Researcher: The target is a NIPSNAP family protein from Phenylobacterium sp.: MIYELRIYEPVEGRTEALRDRLLNRAMPMMPDHRIEVVAAFTPTPDDGRVVYLCRFEDEDARAAAWAAFAADPRWKSLREETEVDGPLIKTMASTLMRSALSGADKF

The starting design is a 94-residue minibinder: MDSYVYVESLPDGRRVLLLVAVFEVHEYGKPPSYALWAVPIVYDEKTGELNLDLFLLRPPHGDKAVAREAVEAAYANRERVFEEVLAEYDRRNR

Backbone model:
């Protein structure tokens, strides 16, 4: 098992739009592409960022899963629809981690 | 090393997991760069609240080795880094 922590920084003024798209529209599609979202967070204090943790079998599975999600016509349409006036994401940062526990991990 | 985790149970009833990690940063029209974040995840056992904050320890740099050296330096001083990050977390959330 590998974990990916992803941090999205919104374009100024786009925090609500980014969070709505990610949490309420994109994330429901992720299981269809074998992307397991373990948890999602907004920082405290709230600076507009959104953070979420994903889990994958291995690095090859991760690469394939994100490629499949990126190719999904539902996601492509959603991105076009929501980005008519420009992008919502200024930066995306990610880091990969391996599980240090035997068996299923707990938070 | 690309990351480490430091965990403490505080006398005030909070449990803190601090992730310090190299993050690959993507911005449209720019090559990938590598930043160092400290990510405290704070659980308050008294309230059941779980909160997270983000502290940029090193700005993005094009050379990943620079970020990896910074993680190793932070790890060597991990108790001090934890104290500083937690103090800053508390100042921001007062």
């Amino acid at each position: 098992m590998i974990y990916e922590l992803r941090i999205y920084e919104p374009v100024e003024g786009r925090t609500e739009a980014l969070r709505d798209r990610l949490l309420n529209r994109a994330m429901p599609m992720m299981p269809d592409h074998r992307i397991e979202v373990v948890a999602a967070f907004t920082p405290t204090p709230d600076d507009g960022r959104v953070v979420y943790l994903c889990r994958f079998e291995d690095e090859d599975a991760r690469a394939a899963a994100w490629a499949a999600f990126a190719a999904d016509p539902r996601w492509k349409s959603l991105r076009e629809e929501t980005e008519v006036d420009g992008p919502l994401i200024k930066t995306m940062a990610s880091t990969l981690m391996r599980s240090a526990l035997s068996g299923a991990d707990k938070f | 090393m690309d990351s480490y985790v430091y965990v403490e149970s505080l006398p005030d009833g909070r449990r803190v997991l601090l992730l310090v990690a190299v993050f690959e940063v993507h911005e449209y029209g720019k090559p990938p760069s590598y930043a160092l974040w400290a990510v405290p995840i704070v659980y308050d056992e008294k309230t059941g609240e779980l909160n997270l904050d983000l502290f940029l320890l090193r700005p993005p740099h094009g050379d990943k080795a620079v970020a990896r050296e910074a993680v190793e330096a932070a790890y060597a001083n991990r108790e001090r880094v934890f104290e500083e990050v937690l103090a800053e977390y508390d100042r921001r959330n007062r």

How does it sit?

Modeller: Every structure and outcome here is predicted, with no binding measurements behind it. The binder's second strand pairs with a target strand, Glu24 and His26 making backbone hydrogen bonds to target Ser94 and Met92. Binder Phe23 lies against target Leu5, Ile7 and Ala93 through Thr95. The fourth strand covers target Phe41, Pro43, Thr44 and Val51. Each mutant is compared with the template, the best binder so far.

Researcher: What does Phe23→Leu do?

Modeller: The modelled interaction gets weaker. Phenylalanine reaches both target Leu5 and Ile7 and the paired strand, whereas the leucine mutant cannot be placed reliably. A smaller hydrophobic side chain may not span that gap.

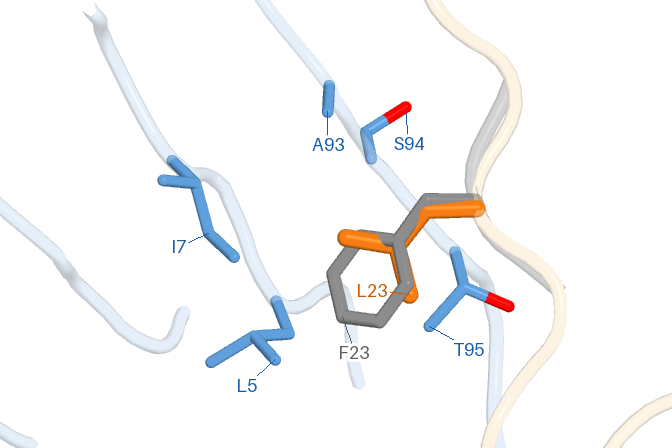
Phe23→Leu, with the old side chain gray, the new one orange, and target Leu5, Ile7 and Ala93 through Thr95 blue. Throughout, dashed lines are the polar contacts of just the one model drawn; a bond that most other predictions lack is treated as absent in the text.

Researcher: And Glu24→Arg/Asp53→Glu?

Modeller: The modelled interaction is about the same, so the template stays. Arg24 keeps the backbone bond to target Ser94 despite the reversed charge. Glu53 gains a hydrogen bond to target Thr44, but binder Leu52 and Asn93 lose theirs, perhaps cancelling the gain.

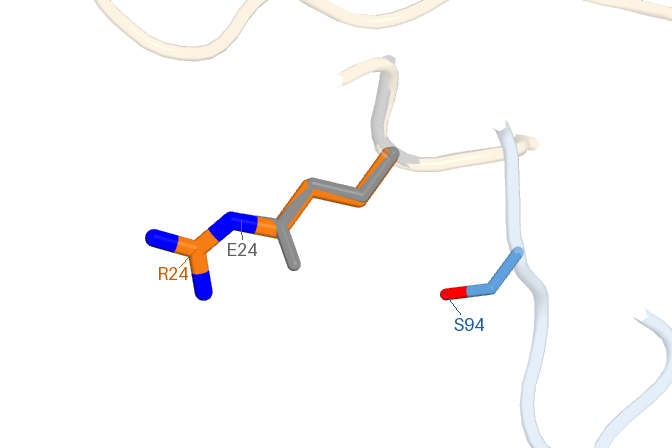
Glu24→Arg beside target Ser94.

Researcher: What about Glu24→Gly/Val25→Gln?

Modeller: The modelled interface deteriorates. In the template, Glu24 pairs with target Ser94 and Val25 grazes target Thr91 through Ala93; the mutant's placement is uncertain. Flexible glycine may loosen the strand, though either edit could be responsible.

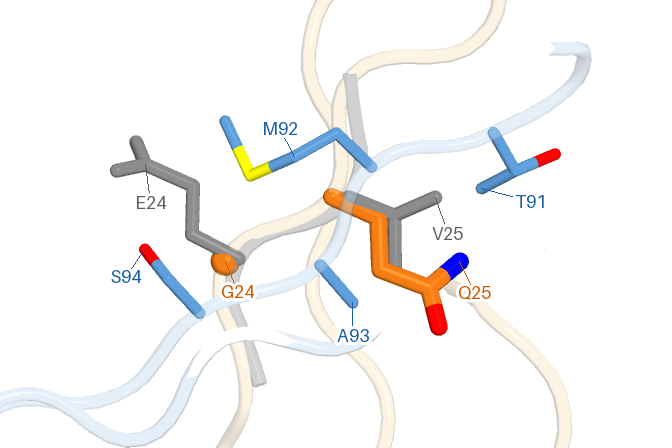
Glu24→Gly/Val25→Gln opposite target Thr91 through Ser94.

Researcher: Ser3→Ala?

Modeller: The modelled interface is essentially unchanged, and serine stays. It only brushes target Met97, and alanine makes no lasting contact, so little seems to be lost.

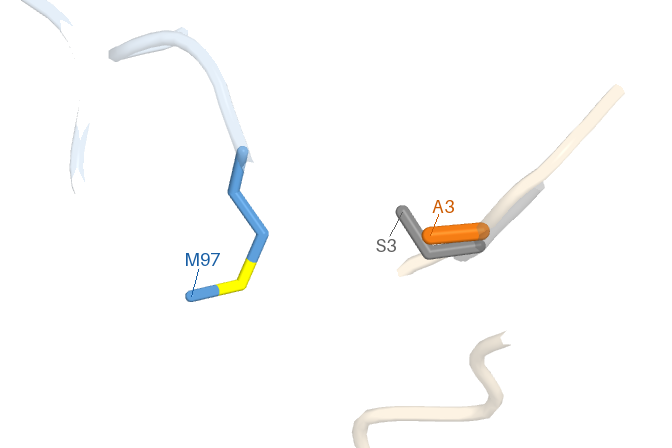
Ser3→Ala near target Met97.

Researcher: How does Ile41→Phe/Arg58→Gln fare?

Modeller: The modelled interaction gets much stronger, and both edits enter the template. Ile41 has no stable target contact, but the binder's new Phe41 meets the target's own Phe41. Position 58 makes none before or after. Contact between the aromatic rings is the likely explanation, although this pair cannot separate the edits.

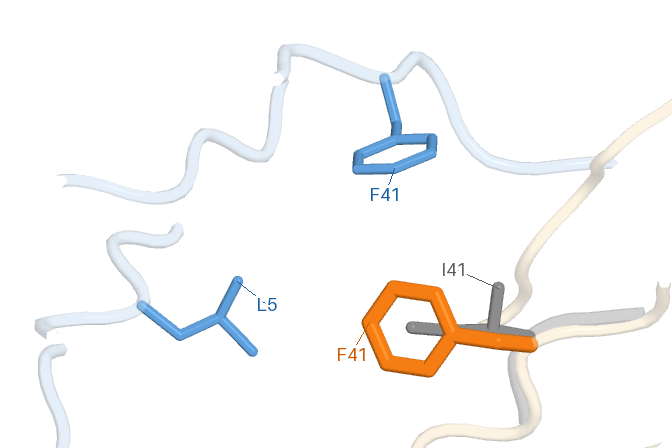
Binder Ile41→Phe with target Leu5 and Phe41.

Researcher: His26→Lys/Glu27→Trp?

Modeller: The modelled interface deteriorates sharply. His26 bonds to and rests against target Met92, while Glu27 touches target Thr91. The mutant has no dependable arrangement on the target, so the cause is unclear.

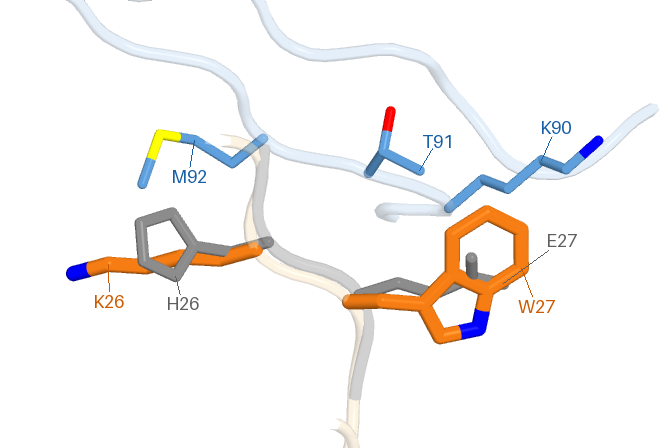
His26→Lys/Glu27→Trp beside target Lys90, Thr91 and Met92.

Researcher: What happens with Phe23→Val/Leu52→Met?

Modeller: The modelled interaction gets far weaker. Phe23 bridges target strands, and Leu52 nestles among target Phe41, Pro43 and Val51. No trustworthy pose remains. Valine may be too short and methionine the wrong shape, but their effects are entangled.

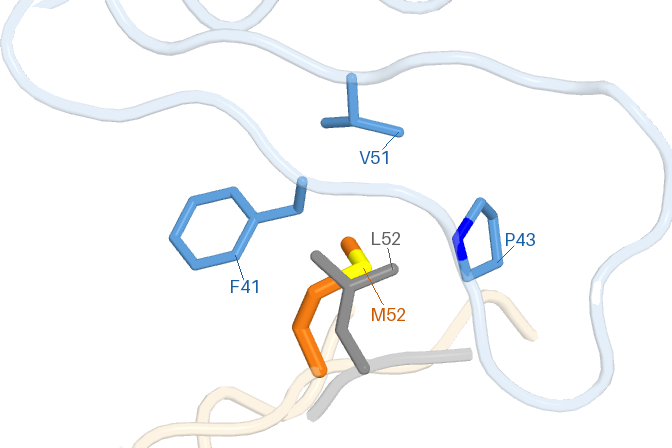
Leu52→Met among target Phe41, Pro43 and Val51.

Researcher: And Glu24→Asp/Leu52→Glu?

Modeller: This mutant's modelled interface deteriorates greatly, and its contacts cannot be read reliably. Glutamate would bring charge into the hydrophobic patch Leu52 occupies. Aspartate, a poor strand former, might also disturb pairing with target Ser94.

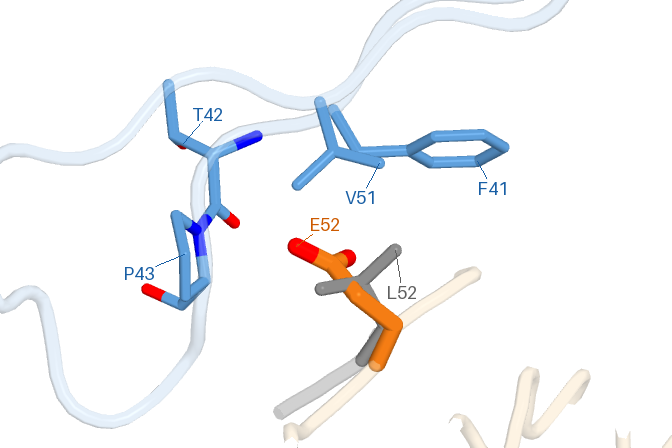
Leu52→Glu with target Phe41, Thr42, Pro43 and Val51.

Researcher: Val22→Ser/Leu54→Phe?

Modeller: The modelled interaction becomes much weaker. Val22's backbone bonds to target Thr95, and Leu54 fits between target Ile7, Pro43, Arg49 and Val51. The mutant finds no convincing position. Phenylalanine might crowd that site, or serine might destabilize the strand.

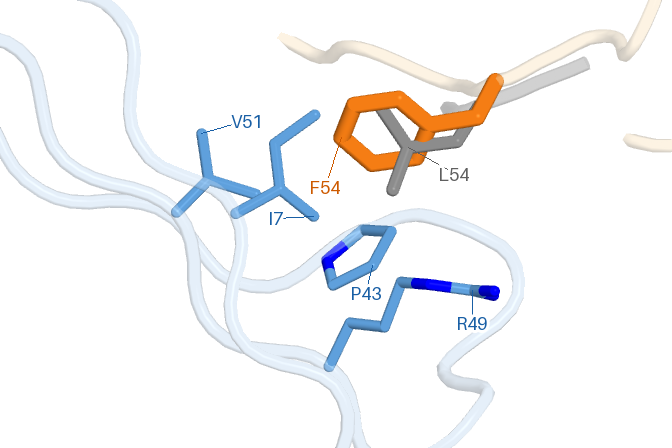
Leu54→Phe among target Ile7, Pro43, Arg49 and Val51.

Researcher: What about Asn51→Glu/Gly62→Pro?

Modeller: The modelled interface improves, and both edits are kept. Glu51 touches target Thr44 more lightly than asparagine does, and loop position 62 has no steady partner on the target either way. The contacts do not explain the gain.

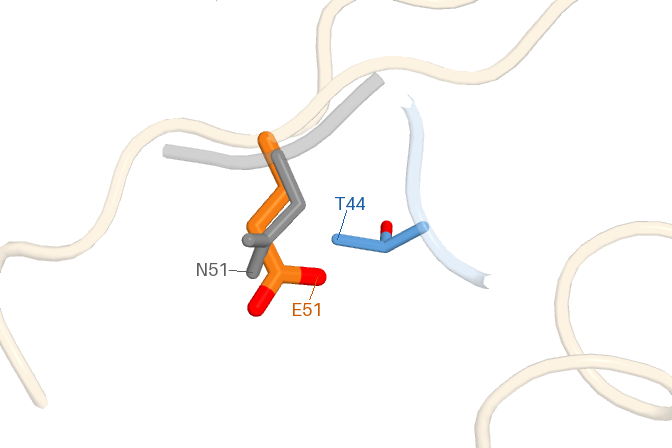
Asn51→Glu beside target Thr44.

Researcher: Ser3→Asn?

Modeller: The modelled interaction gets stronger, so Asn3 joins the template. Serine has no persistent contact here, whereas asparagine hydrogen-bonds to the backbone of target Leu96. Its longer polar side chain plausibly reaches where serine and alanine cannot.

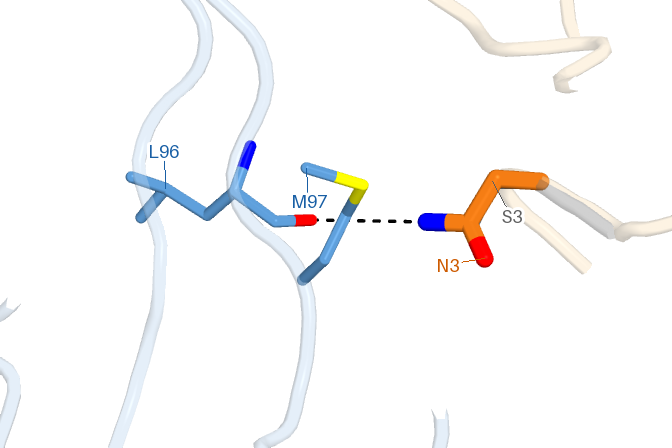
Ser3→Asn near target Leu96 and Met97.

Researcher: How about Phe23→His/His26→Tyr?

Modeller: The modelled interface deteriorates severely. Tyr26 preserves the contacts with target Met92, while His23 loses target Leu5 but keeps the other neighbours. That suggests the smaller, more polar ring fits poorly, without clearing the tyrosine.

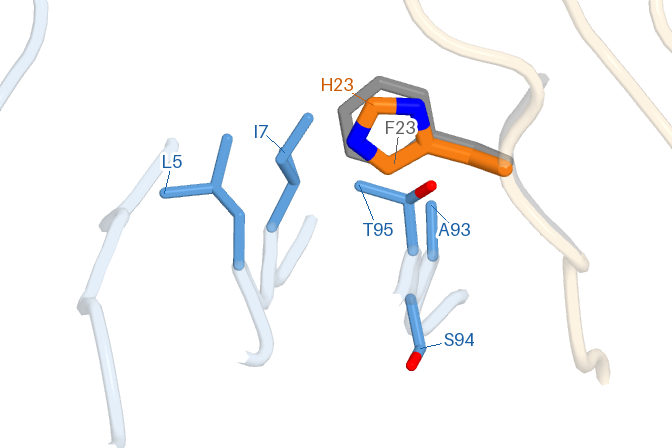
Phe23→His with target Leu5, Ile7 and Ala93 through Thr95.

Researcher: Val25→Ile/Phe41→Met?

Modeller: The modelled interaction gets weaker. Ile25 makes fuller contact with target Thr91 and Ala93 than valine, but binder Met41 lets go of target Phe41. Binder Glu51 and Leu52 also lose contact with target Thr44 and Pro43, respectively. This fits a role for the ring at binder position 41, without isolating it.

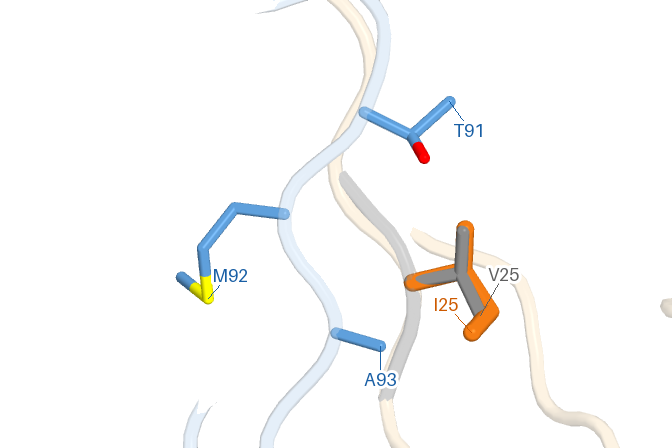
Val25→Ile opposite target Thr91, Met92 and Ala93.

Researcher: What does Phe23→Asn do?

Modeller: It makes the modelled interaction far weaker. Asparagine retains target Ala93 and Thr95 but loses Leu5, Ile7 and Ser94. A short amide is probably poor cover for that hydrophobic surface.

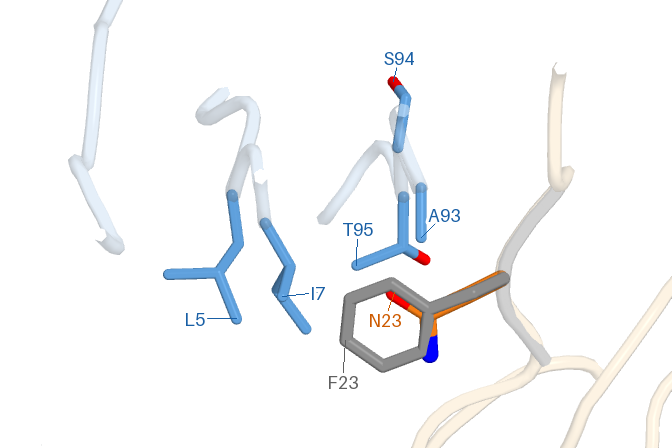
Phe23→Asn with target Leu5, Ile7 and Ala93 through Thr95.

Researcher: And Pro40→Leu/Arg94→Gln?

Modeller: The modelled interface improves, and both edits carry forward. Neither position holds a target contact before or after, yet binder Trp37, Val39 and Asp53 gain contacts with target Arg49, Leu5 and Thr44, respectively. Removing proline may let the third strand settle, though Gln94 could contribute.

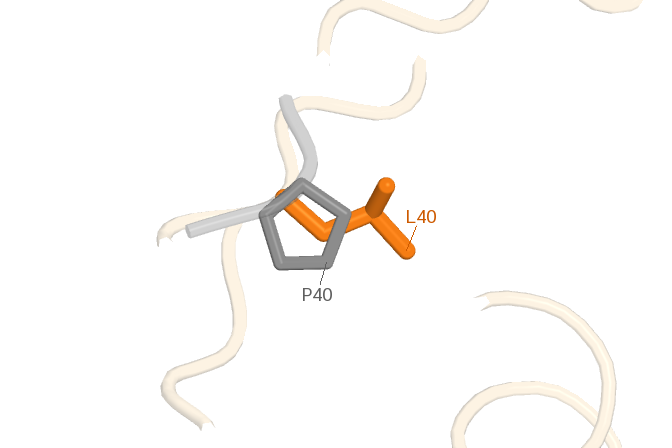
Pro40→Leu, with no target residue close enough to draw.

Researcher: Phe23→Val by itself?

Modeller: The modelled interaction gets much weaker. Valine keeps only target Ala93 and Thr95, and binder Trp37 also loses target Ile7. Hydrophobicity without reach appears insufficient.

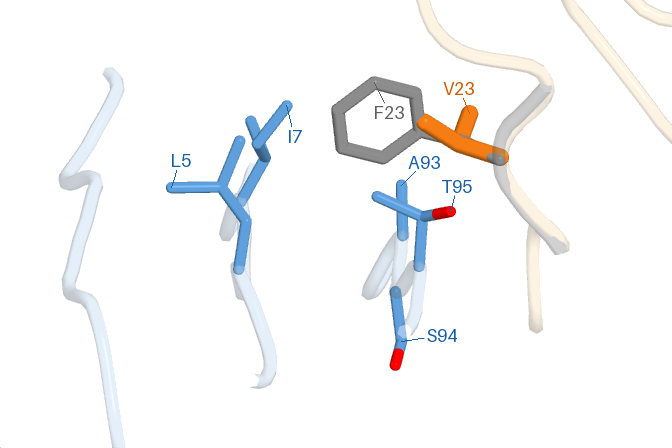
Phe23→Val with target Leu5, Ile7 and Ala93 through Thr95.

Researcher: Which design is best overall?

Modeller: The template carrying Ser3→Asn/Pro40→Leu/Ile41→Phe/Asn51→Glu/Arg58→Gln/Gly62→Pro/Arg94→Gln. Its interface is confidently predicted, and its modelled interaction is far stronger than the starting design's. Its sequence is: MDNYVYVESLPDGRRVLLLVAVFEVHEYGKPPSYALWAVLFVYDEKTGELELDLFLLQPPHPDKAVAREAVEAAYANRERVFEEVLAEYDRRNQ

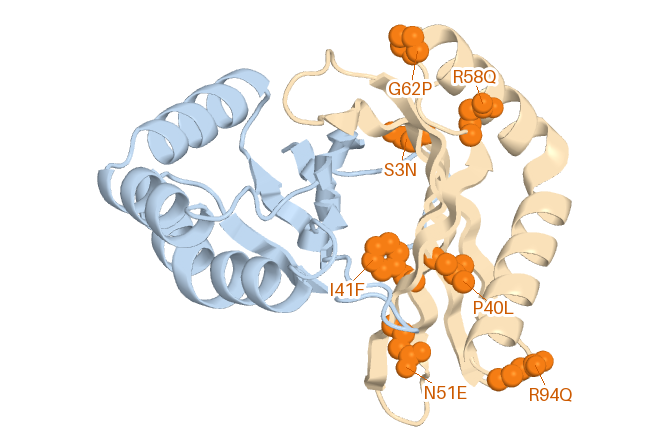
The final complex, with the target pale blue, the binder pale orange and side chains that differ from the start as orange spheres.

Researcher: What does this target want from a binder?

Modeller: The predictions favor strand pairing through binder positions 24 and 26, backed by hydrophobic contact. The clearest preference is phenylalanine at 23, reaching target Leu5 and Ile7. On evidence from paired edits, they also favor an aromatic ring at 41 against target Phe41, leucines at 52 and 54 around target Val51, and leucine over proline at 40. Asparagine is preferred at 3, although its bond to target Leu96 is not a steady feature of the final model.

The predictions argue against smaller or polar side chains at 23 and, less certainly, charge at 52, extra bulk at 54, and poor strand formers such as glycine or aspartate at 24.